Antibody variants against an integron gene cassette protein

The target was a bacterial protein encoded by an integron gene cassette. Its binding site lay across several beta strands and neighbouring loops, including a long stretch near the C terminus, and mixed hydrophobic side chains with polar and charged ones.

Target sequence: MNYKVKLSLIVRDVDKTCFCSGSKELNLPFAPFSGLRLHEEMQVYTLAAVGWADHEQCFYGSIEISEELLPDGDLIDMDFLVETAKSTGWVGFNKIHKAQV

The binder was an antibody Fv, made up of heavy (VH) and light (VL) variable domains.

Starting sequences: VH: QVQLVQSGAEVKKPGASVKVSCKGSGYTIFNDFIHWVRQAPGQRLEWIGEIFSAKLITYYNQKFKGRVTLTVDISASTAYMELSSLRSEDTAVYYCARDYDTDELPLAMDVWGQGTLVTVSS VL: DVVMTQSPLSLPVTPGEPASISCRSSQSLVDKYGSQYFNWYLQKPGQSPQLLIYGVSNRFSGVPDRFSGSGSGTDFTLKISRVEAEDVGVYYCMQGTIDPDTFGQGTKVEIK

Modelled complex:
């Protein structure tokens, strides 16, 4: 039995002044839940919100990640995070949006 | 076919509120921006605001500050615009429009609802 | 707010003739990444607006190649190489680079 899952991935800058977003569709052999960690090759994505859309018979989830300033001063930046996500089938991230608050 | 289907026309008195719905058909509203735009009779299009459906992040045109609320119910694939403290100058056709970021789409309002006429009269 | 000024506001045309619509913004629409979120919409009589051109010059899917967009910075142009009867309506330019999104006044294209 497979559950259709539609995921949103939000990538924020380190100062949370802007973001971009992408999406991915996948099938899971179990129902997703808040806090589920999806291990991909170079990134672990933690589902924050999960819902069920009855009329489409699928689950929806969202994931948020941010740029990270490492202790040595190097920045894991938005370009790297987006490129990593695209390498495992995420699509979008084509527009940078100003964040509110 | 991807469509946005809006609720029907409304007649309101000044000071009332209106809530217009906008349902995604042929796709599900979950990771897009839903824009709201209005057009008073004989006037240009006027942007009201937008909501990012995945996180319910809103941005409002300051002209409508405090009077507009945008929401999305992903499970129903429906966006809503509520406008309060209505005035006669709020009489307009209200449109919703999709802005969905995929590799194939234009980063623009590519799908528009049919419009909802809101008439405010005493 | 960015003011979008269209010219002309009324454009009577004969089918088969070219048409040109100008839009000028009060500020440059080039963002810090070099992108310009400038679009053209057509609102046919009794209909919702429909996207024609996005990102200054890209035709939206299904838009005939007689429509073309050009420009940069503050000056933008929509051209119709040979106007057809189905092209009547009000054309709006729109910018999405600078908050809030704003539209031009509209250019009403109609058959003479």
């Amino acid at each position: 039995m497979n559950y259709k899952v539609k995921l949103s991935l939000i990538v924020r800058d380190v100062d949370k002044t802007c973001f971009c977003s992408g999406s991915k569709e996948l099938n899971l052999p179990f129902a997703p839940f808040s806090g589920l960690r999806l291990h991909e090759e170079m990134q672990v994505y933690t589902l924050a919100a999960v819902g069920w859309a009855d009329h489409e018979q699928c689950f929806y989830g969202s994931i948020e990640i941010s740029e990270e300033l490492l202790p040595d001063g190097d920045l894991i930046d938005m370009d790297f995070l987006v490129e990593t996500a695209k390498s495992t089938g995420w699509v979008g991230f084509n527009k940078i949006h100003k964040a509110q608050v | 076919q991807v469509q946005l289907v809006q609720s029907g026309a409304e007649v309101k008195k000044p000071g009332a509120s209106v809530k217009v719905s906008c349902k995604g058909s042929g796709y599900t509203i979950f990771n897009d921006f839903i824009h709201w735009v209005r057009q008073a009779p004989g006037q240009r299009l006027e942007w009201i605001g937008e909501i990012f459906s995945a996180k319910l992040i809103t941005y409002y045109n300051q002209k409508f500050k405090g009077r507009v609320t945008l929401t999305v119910d992903i499970s129903a694939s429906t966006a809503y615009m509520e406008l309060s403290s209505l005035r006669s100058e709020d009489t307009a056709v209200y449109y919703c429009a999709r802005d969905y970021d995929t590799d194939e789409l234009p980063l623009a309002m590519d799908v528009w609802g049919q419009g909802t006429l809101v008439t405010v009269s005493s | 707010d960015v003011v979008m000024t269209q010219s002309p506001l009324s454009l009577p045309v004969t089918p088969g003739e070219p048409a040109s619509i100008s839009c000028r913004s009060s500020q440059s629409l080039v963002d810090k990444y070099g992108s310009q979120y400038f679009n053209w919409y057509l609102q046919k009589p009794g209909q919702s607006p429909q996207l024609l051109i996005y990102g200054v010059s890209n035709r939206f899917s299904g838009v005939p190649d007689r429509f073309s967009g050009s420009g940069s910075g503050t000056d933008f142009t929509l051209k119709i190489s040979r106007v057809e009867a189905e092209d009547v309506g009000v054309y709006y330019c729109m910018q999405g680079t600078i908050d809030p999104d704003t539209f031009g006044q509209g250019t009403k294209v109609e058959i003479k």

All structures and binding effects were predicted by computation, and none was measured in an experiment. Residues were numbered sequentially along each chain, with antibody positions marked VH or VL. Each variant was built on and compared with the reference, the best design up to that point, which was initially the starting Fv.

VH T102I, in CDR-H3, caused a large decrease in predicted affinity. The threonine's backbone had formed a hydrogen bond with target N94, whereas isoleucine lost that bond and lay against target V91. A larger, nonpolar side chain may have shifted the loop away from its polar partner.

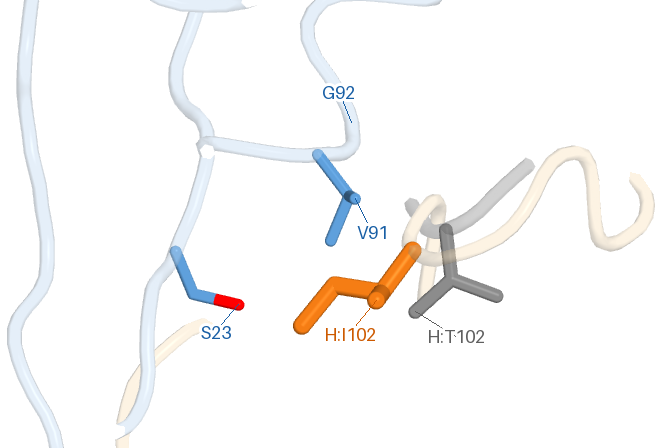
VH T102I is shown near target S23, V91 and G92, with the old side chain in gray, the new one in orange and target residues in blue. Here and below, any dashes link polar atoms that lie close in one sampled model; the description keeps to bonds found in a majority of the models.

With VH K55A, in CDR-H2, predicted affinity increased. Alanine gave up the lysine's salt bridge to target E64 but kept its contact with target I10. Elsewhere, the backbone of VH Y60 gained a hydrogen bond to target Q100, VH F30 moved from target K6 to S8, and VH N31 lost some contact with target S8 and G22. The small side chain may have let the domain settle into a better position. This variant became the reference.

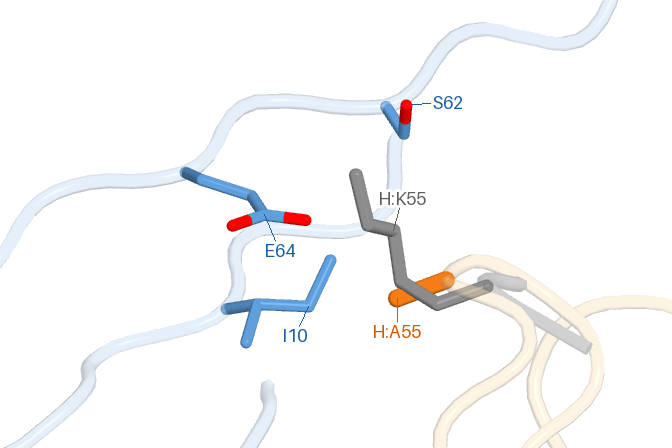
VH K55A is shown with target I10, S62 and E64.

The pair VH D99A and VL Y37W made the antibody more likely to bind, by the model. VH position 99 had no steady target contact before or after. In CDR-L1, tryptophan replaced the tyrosine's hydrogen bond to the target N94 backbone with packing against that residue, and still touched target K95. New hydrogen bonds joined VH T58 and VH D101 to the backbone of target Q100 and F93, respectively. The broader ring plausibly suited this loop, but neither mutation could be credited alone. Both were carried forward.

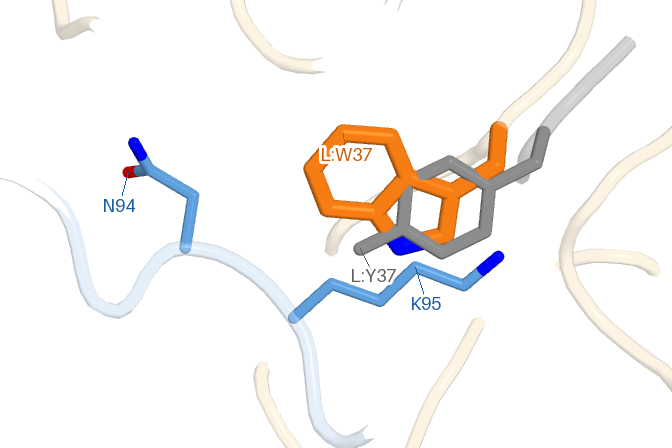
VL Y37W is shown beside target N94 and K95.

VH T28R left predicted affinity about the same. Threonine in CDR-H1 had hydrogen-bonded to target E56 through both side chain and backbone. Arginine lost these bonds, kept contact with target A53 and reached target Y60, apparently an even exchange. The reference kept threonine.

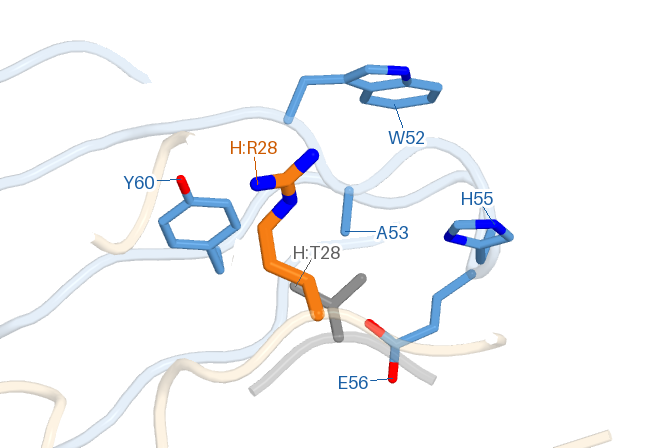
VH T28R is shown among target W52, A53, H55, E56 and Y60.

In CDR-L3, VL D99L made binding neither more nor less likely, by the model. Aspartate had only grazed target K98, while leucine rested against it. The added nonpolar contact may have merely compensated for removing a negative charge near the lysine, and the mutation was not kept.

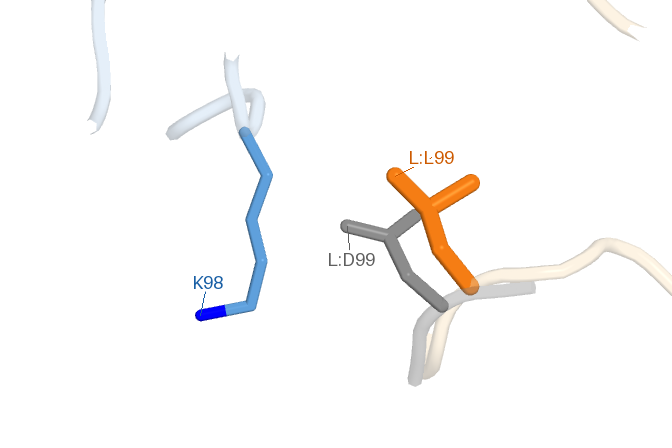
VL D99L is shown next to target K98.

Predicted affinity held steady with VH L107H. Like leucine, histidine lay against target K95 and H97, and it added a hydrogen bond to the latter. Neighbouring contacts shifted, with both gains and losses. The cost of burying a more polar ring may have offset the new bond. Leucine stayed.

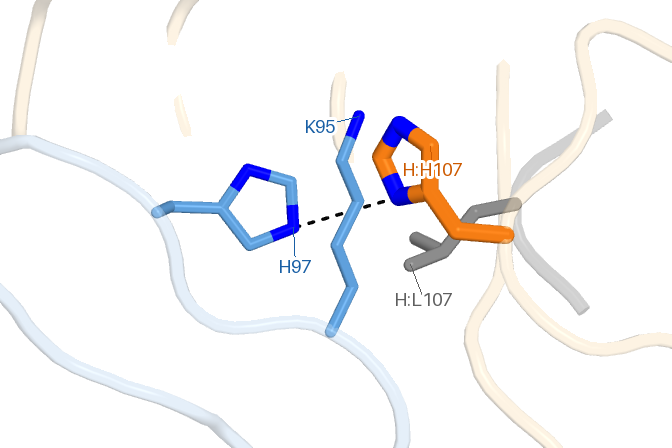
VH L107H is shown with target K95 and H97.

VH D103N had little effect on predicted affinity. Both aspartate and asparagine made only glancing contact with target V91, G92 and N94, suggesting that the charge mattered little here. The reference was unchanged.

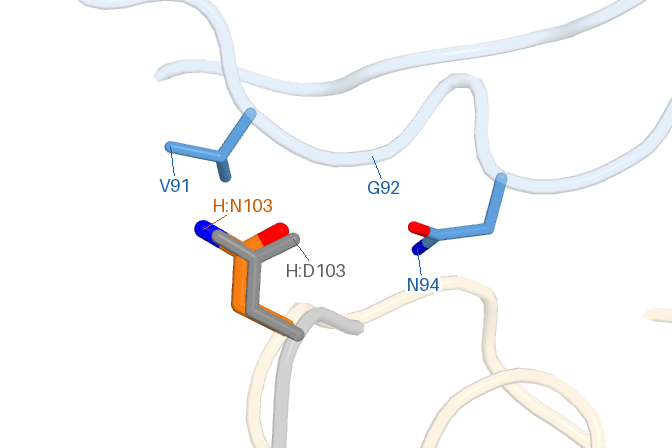
VH D103N is shown near target V91, G92 and N94.

VH A55L made the antibody far less likely to bind, by the model. Leucine touched target I10 just as alanine had, but VH N31 lost its hydrogen bond to target S8, and VH I57 parted from target R12 and A99. The branched side chain may have wedged the surfaces apart, whereas the original lysine, although longer, could bend and pair with target E64. Alanine was retained.

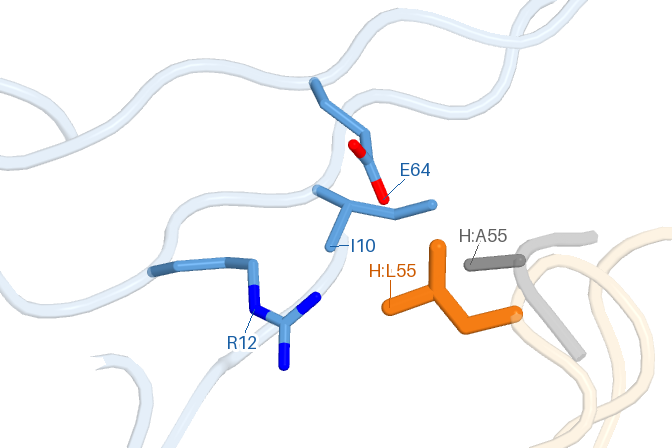
VH A55L is shown with target I10, R12 and E64.

Combining VH A55K with VL W37F produced no clear change in predicted affinity. Lysine restored the salt bridge to target E64, and phenylalanine preserved the packing against target N94 and K95. Other contacts appeared, including a salt bridge from VL D99 to target K95. Since lysine had earlier fared worse than alanine, the two mutations might have offset each other, but their effects were not separated. Neither was adopted.

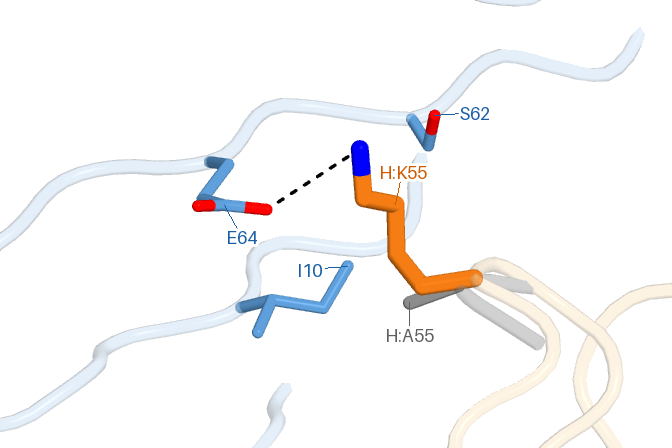
VH A55K is shown beside target I10, S62 and E64.

The VH T102D variant was about as likely to bind as the reference, by the model. Aspartate preserved the backbone hydrogen bond to target N94, while VH D101 and VH D103 gained contacts with target F93 and G92, respectively. Set beside the isoleucine result, this suggested that the position preferred a small polar residue. Threonine remained in place.

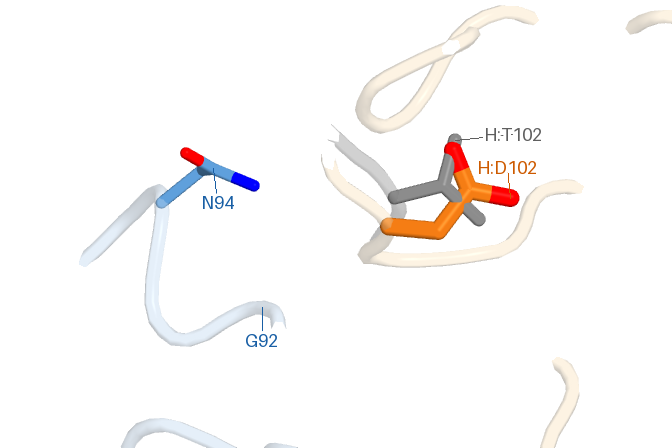
VH T102D is shown with target G92 and N94.

Together, VH G26R and VH N31S left predicted affinity essentially unchanged. Arginine, like glycine, only skimmed target H55, and the shorter serine lost the asparagine's hydrogen bond to target S8. The bond from VH T102 to target N94 also disappeared, so losing either bond was probably not enough to explain the earlier large decreases. The pair was set aside.

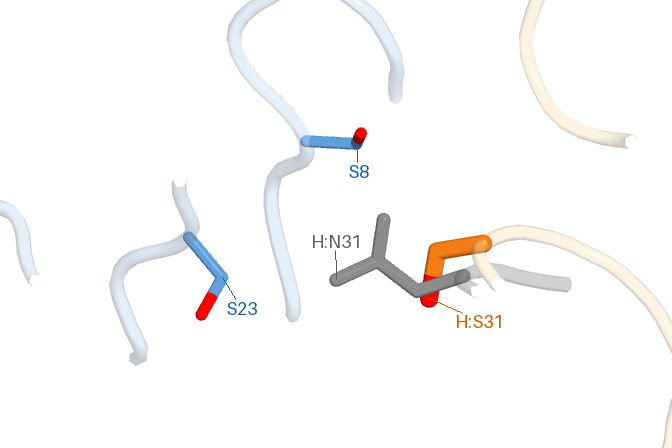
VH N31S is shown near target S8 and S23.

VL Y33A made no appreciable difference to predicted affinity. Removing the tyrosine ring eliminated a hydrogen bond to target D79 and left no steady contact, while the VH G26 backbone gained a bond to target H55. Water can often replace an exposed hydrogen bond, which may explain the tolerance. The mutation was not carried forward.

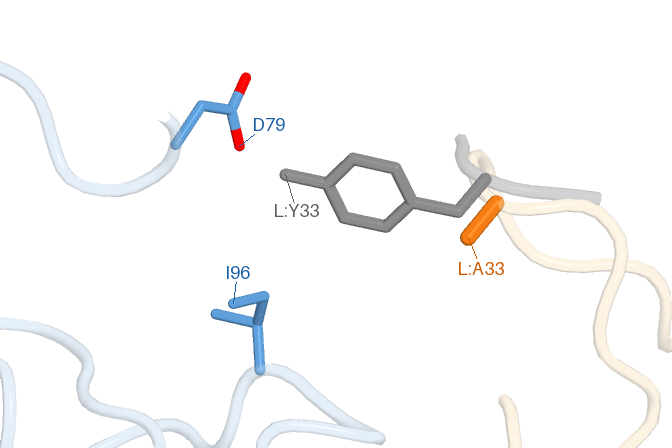
VL Y33A is shown with target D79 and I96.

For VH I57D combined with VH Y59S, predicted affinity stayed level. Aspartate turned the isoleucine's packing against target R12 into a salt bridge, keeping contact with target F19 but not A99. Serine scarcely reached target Q100, where tyrosine had lain along target K98, A99 and Q100. The charge pair may have balanced the lost packing, although neither mutation was tested alone. The reference stood.

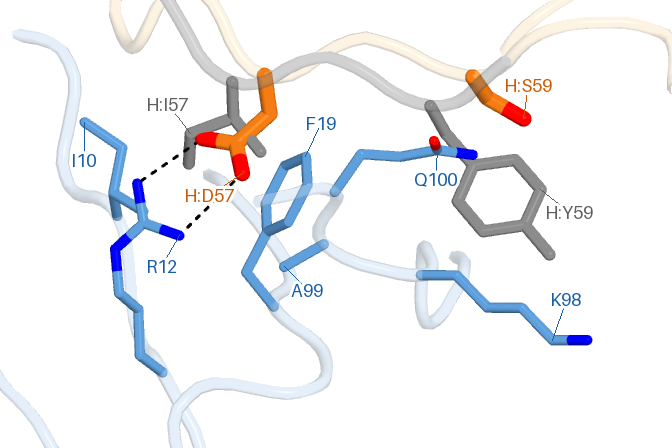
VH I57D and VH Y59S are shown among target I10, R12, F19, K98, A99 and Q100.

VH F30W, in CDR-H1, increased predicted affinity. Phenylalanine had contacted target S8, Y60 and G61, whereas tryptophan covered target K6, L7, S8 and Y60. Its larger flat ring probably spanned the surface of these strands more fully. This variant became the reference.

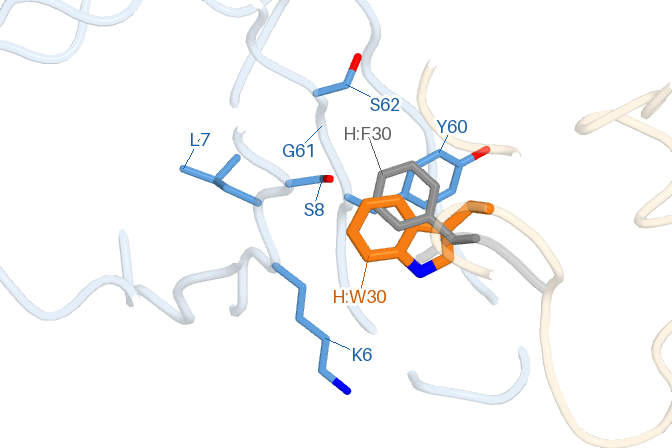
VH F30W is shown against target K6, L7, S8, Y60, G61 and S62.

With VH Y27L, the antibody was less likely to bind, by the model. Tyrosine had only brushed target H55 and E56, and leucine made no steady contact. However, the backbone of VH T28 lost its hydrogen bond to target E56, and CDR-H3 lost contacts with target G92 and N94. The tyrosine may therefore have acted indirectly by supporting the shape of the loops, and it was retained.

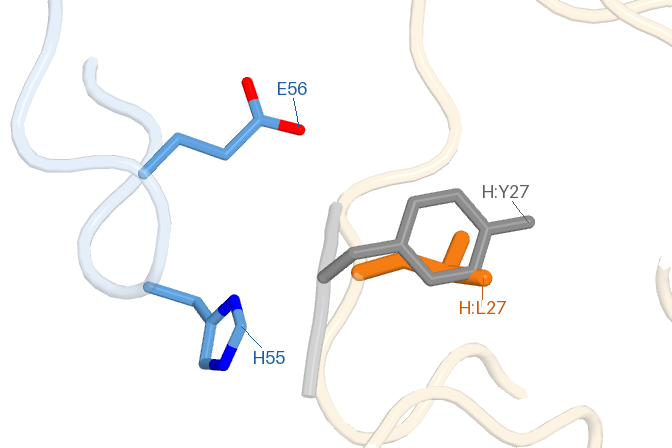
VH Y27L is shown near target H55 and E56.

VL Y33V left predicted affinity much as it was. In this reference, tyrosine lay at the fringe of target D79 and I96, and valine had no steady contact at all. As with alanine, the result suggested that the ring contributed little. Valine was not adopted.

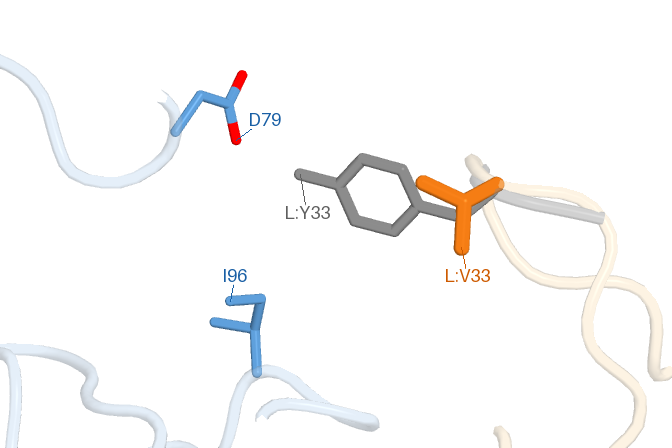
VL Y33V is shown with target D79 and I96.

The best design overall carried VH F30W, VH K55A, VH D99A and VL Y37W. By the model, it was far more likely to bind than the starting Fv, and its interface was predicted with confidence.

Final sequences: VH: QVQLVQSGAEVKKPGASVKVSCKGSGYTIWNDFIHWVRQAPGQRLEWIGEIFSAALITYYNQKFKGRVTLTVDISASTAYMELSSLRSEDTAVYYCARAYDTDELPLAMDVWGQGTLVTVSS VL: DVVMTQSPLSLPVTPGEPASISCRSSQSLVDKYGSQWFNWYLQKPGQSPQLLIYGVSNRFSGVPDRFSGSGSGTDFTLKISRVEAEDVGVYYCMQGTIDPDTFGQGTKVEIK

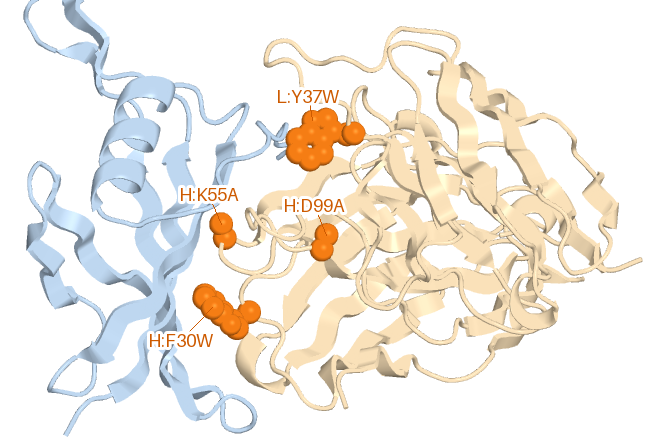
The whole final complex is shown with the target in pale blue, the antibody in pale orange and the side chains that differ from the start as orange spheres.

Over the target's strands, the predictions favored a broad aromatic ring at VH 30, against target K6, L7, S8 and Y60, and a very small side chain at VH 55, beside target I10. VH F33, VH F52 and VH I57 supplied hydrophobic packing around target F19, although the two phenylalanines were never varied. Along the target's C-terminal loop, the favored design placed an aromatic residue at VL 37 against target N94 and K95, accompanied by alanine at VH 99. Small polar residues at VH 101 to 103 hydrogen-bonded to target G92 to N94, while VH 58 to 60 held target Q100.

The predictions argued against leucine at VH 55, isoleucine at VH 102 and replacing the ring of VH Y27 with leucine. VL 33 tolerated smaller side chains, and variants that introduced a salt bridge or hydrogen bond at the mutated position brought no clear gain. In these models, matching a side chain's size and polarity to its surroundings appeared to matter more than adding a polar contact.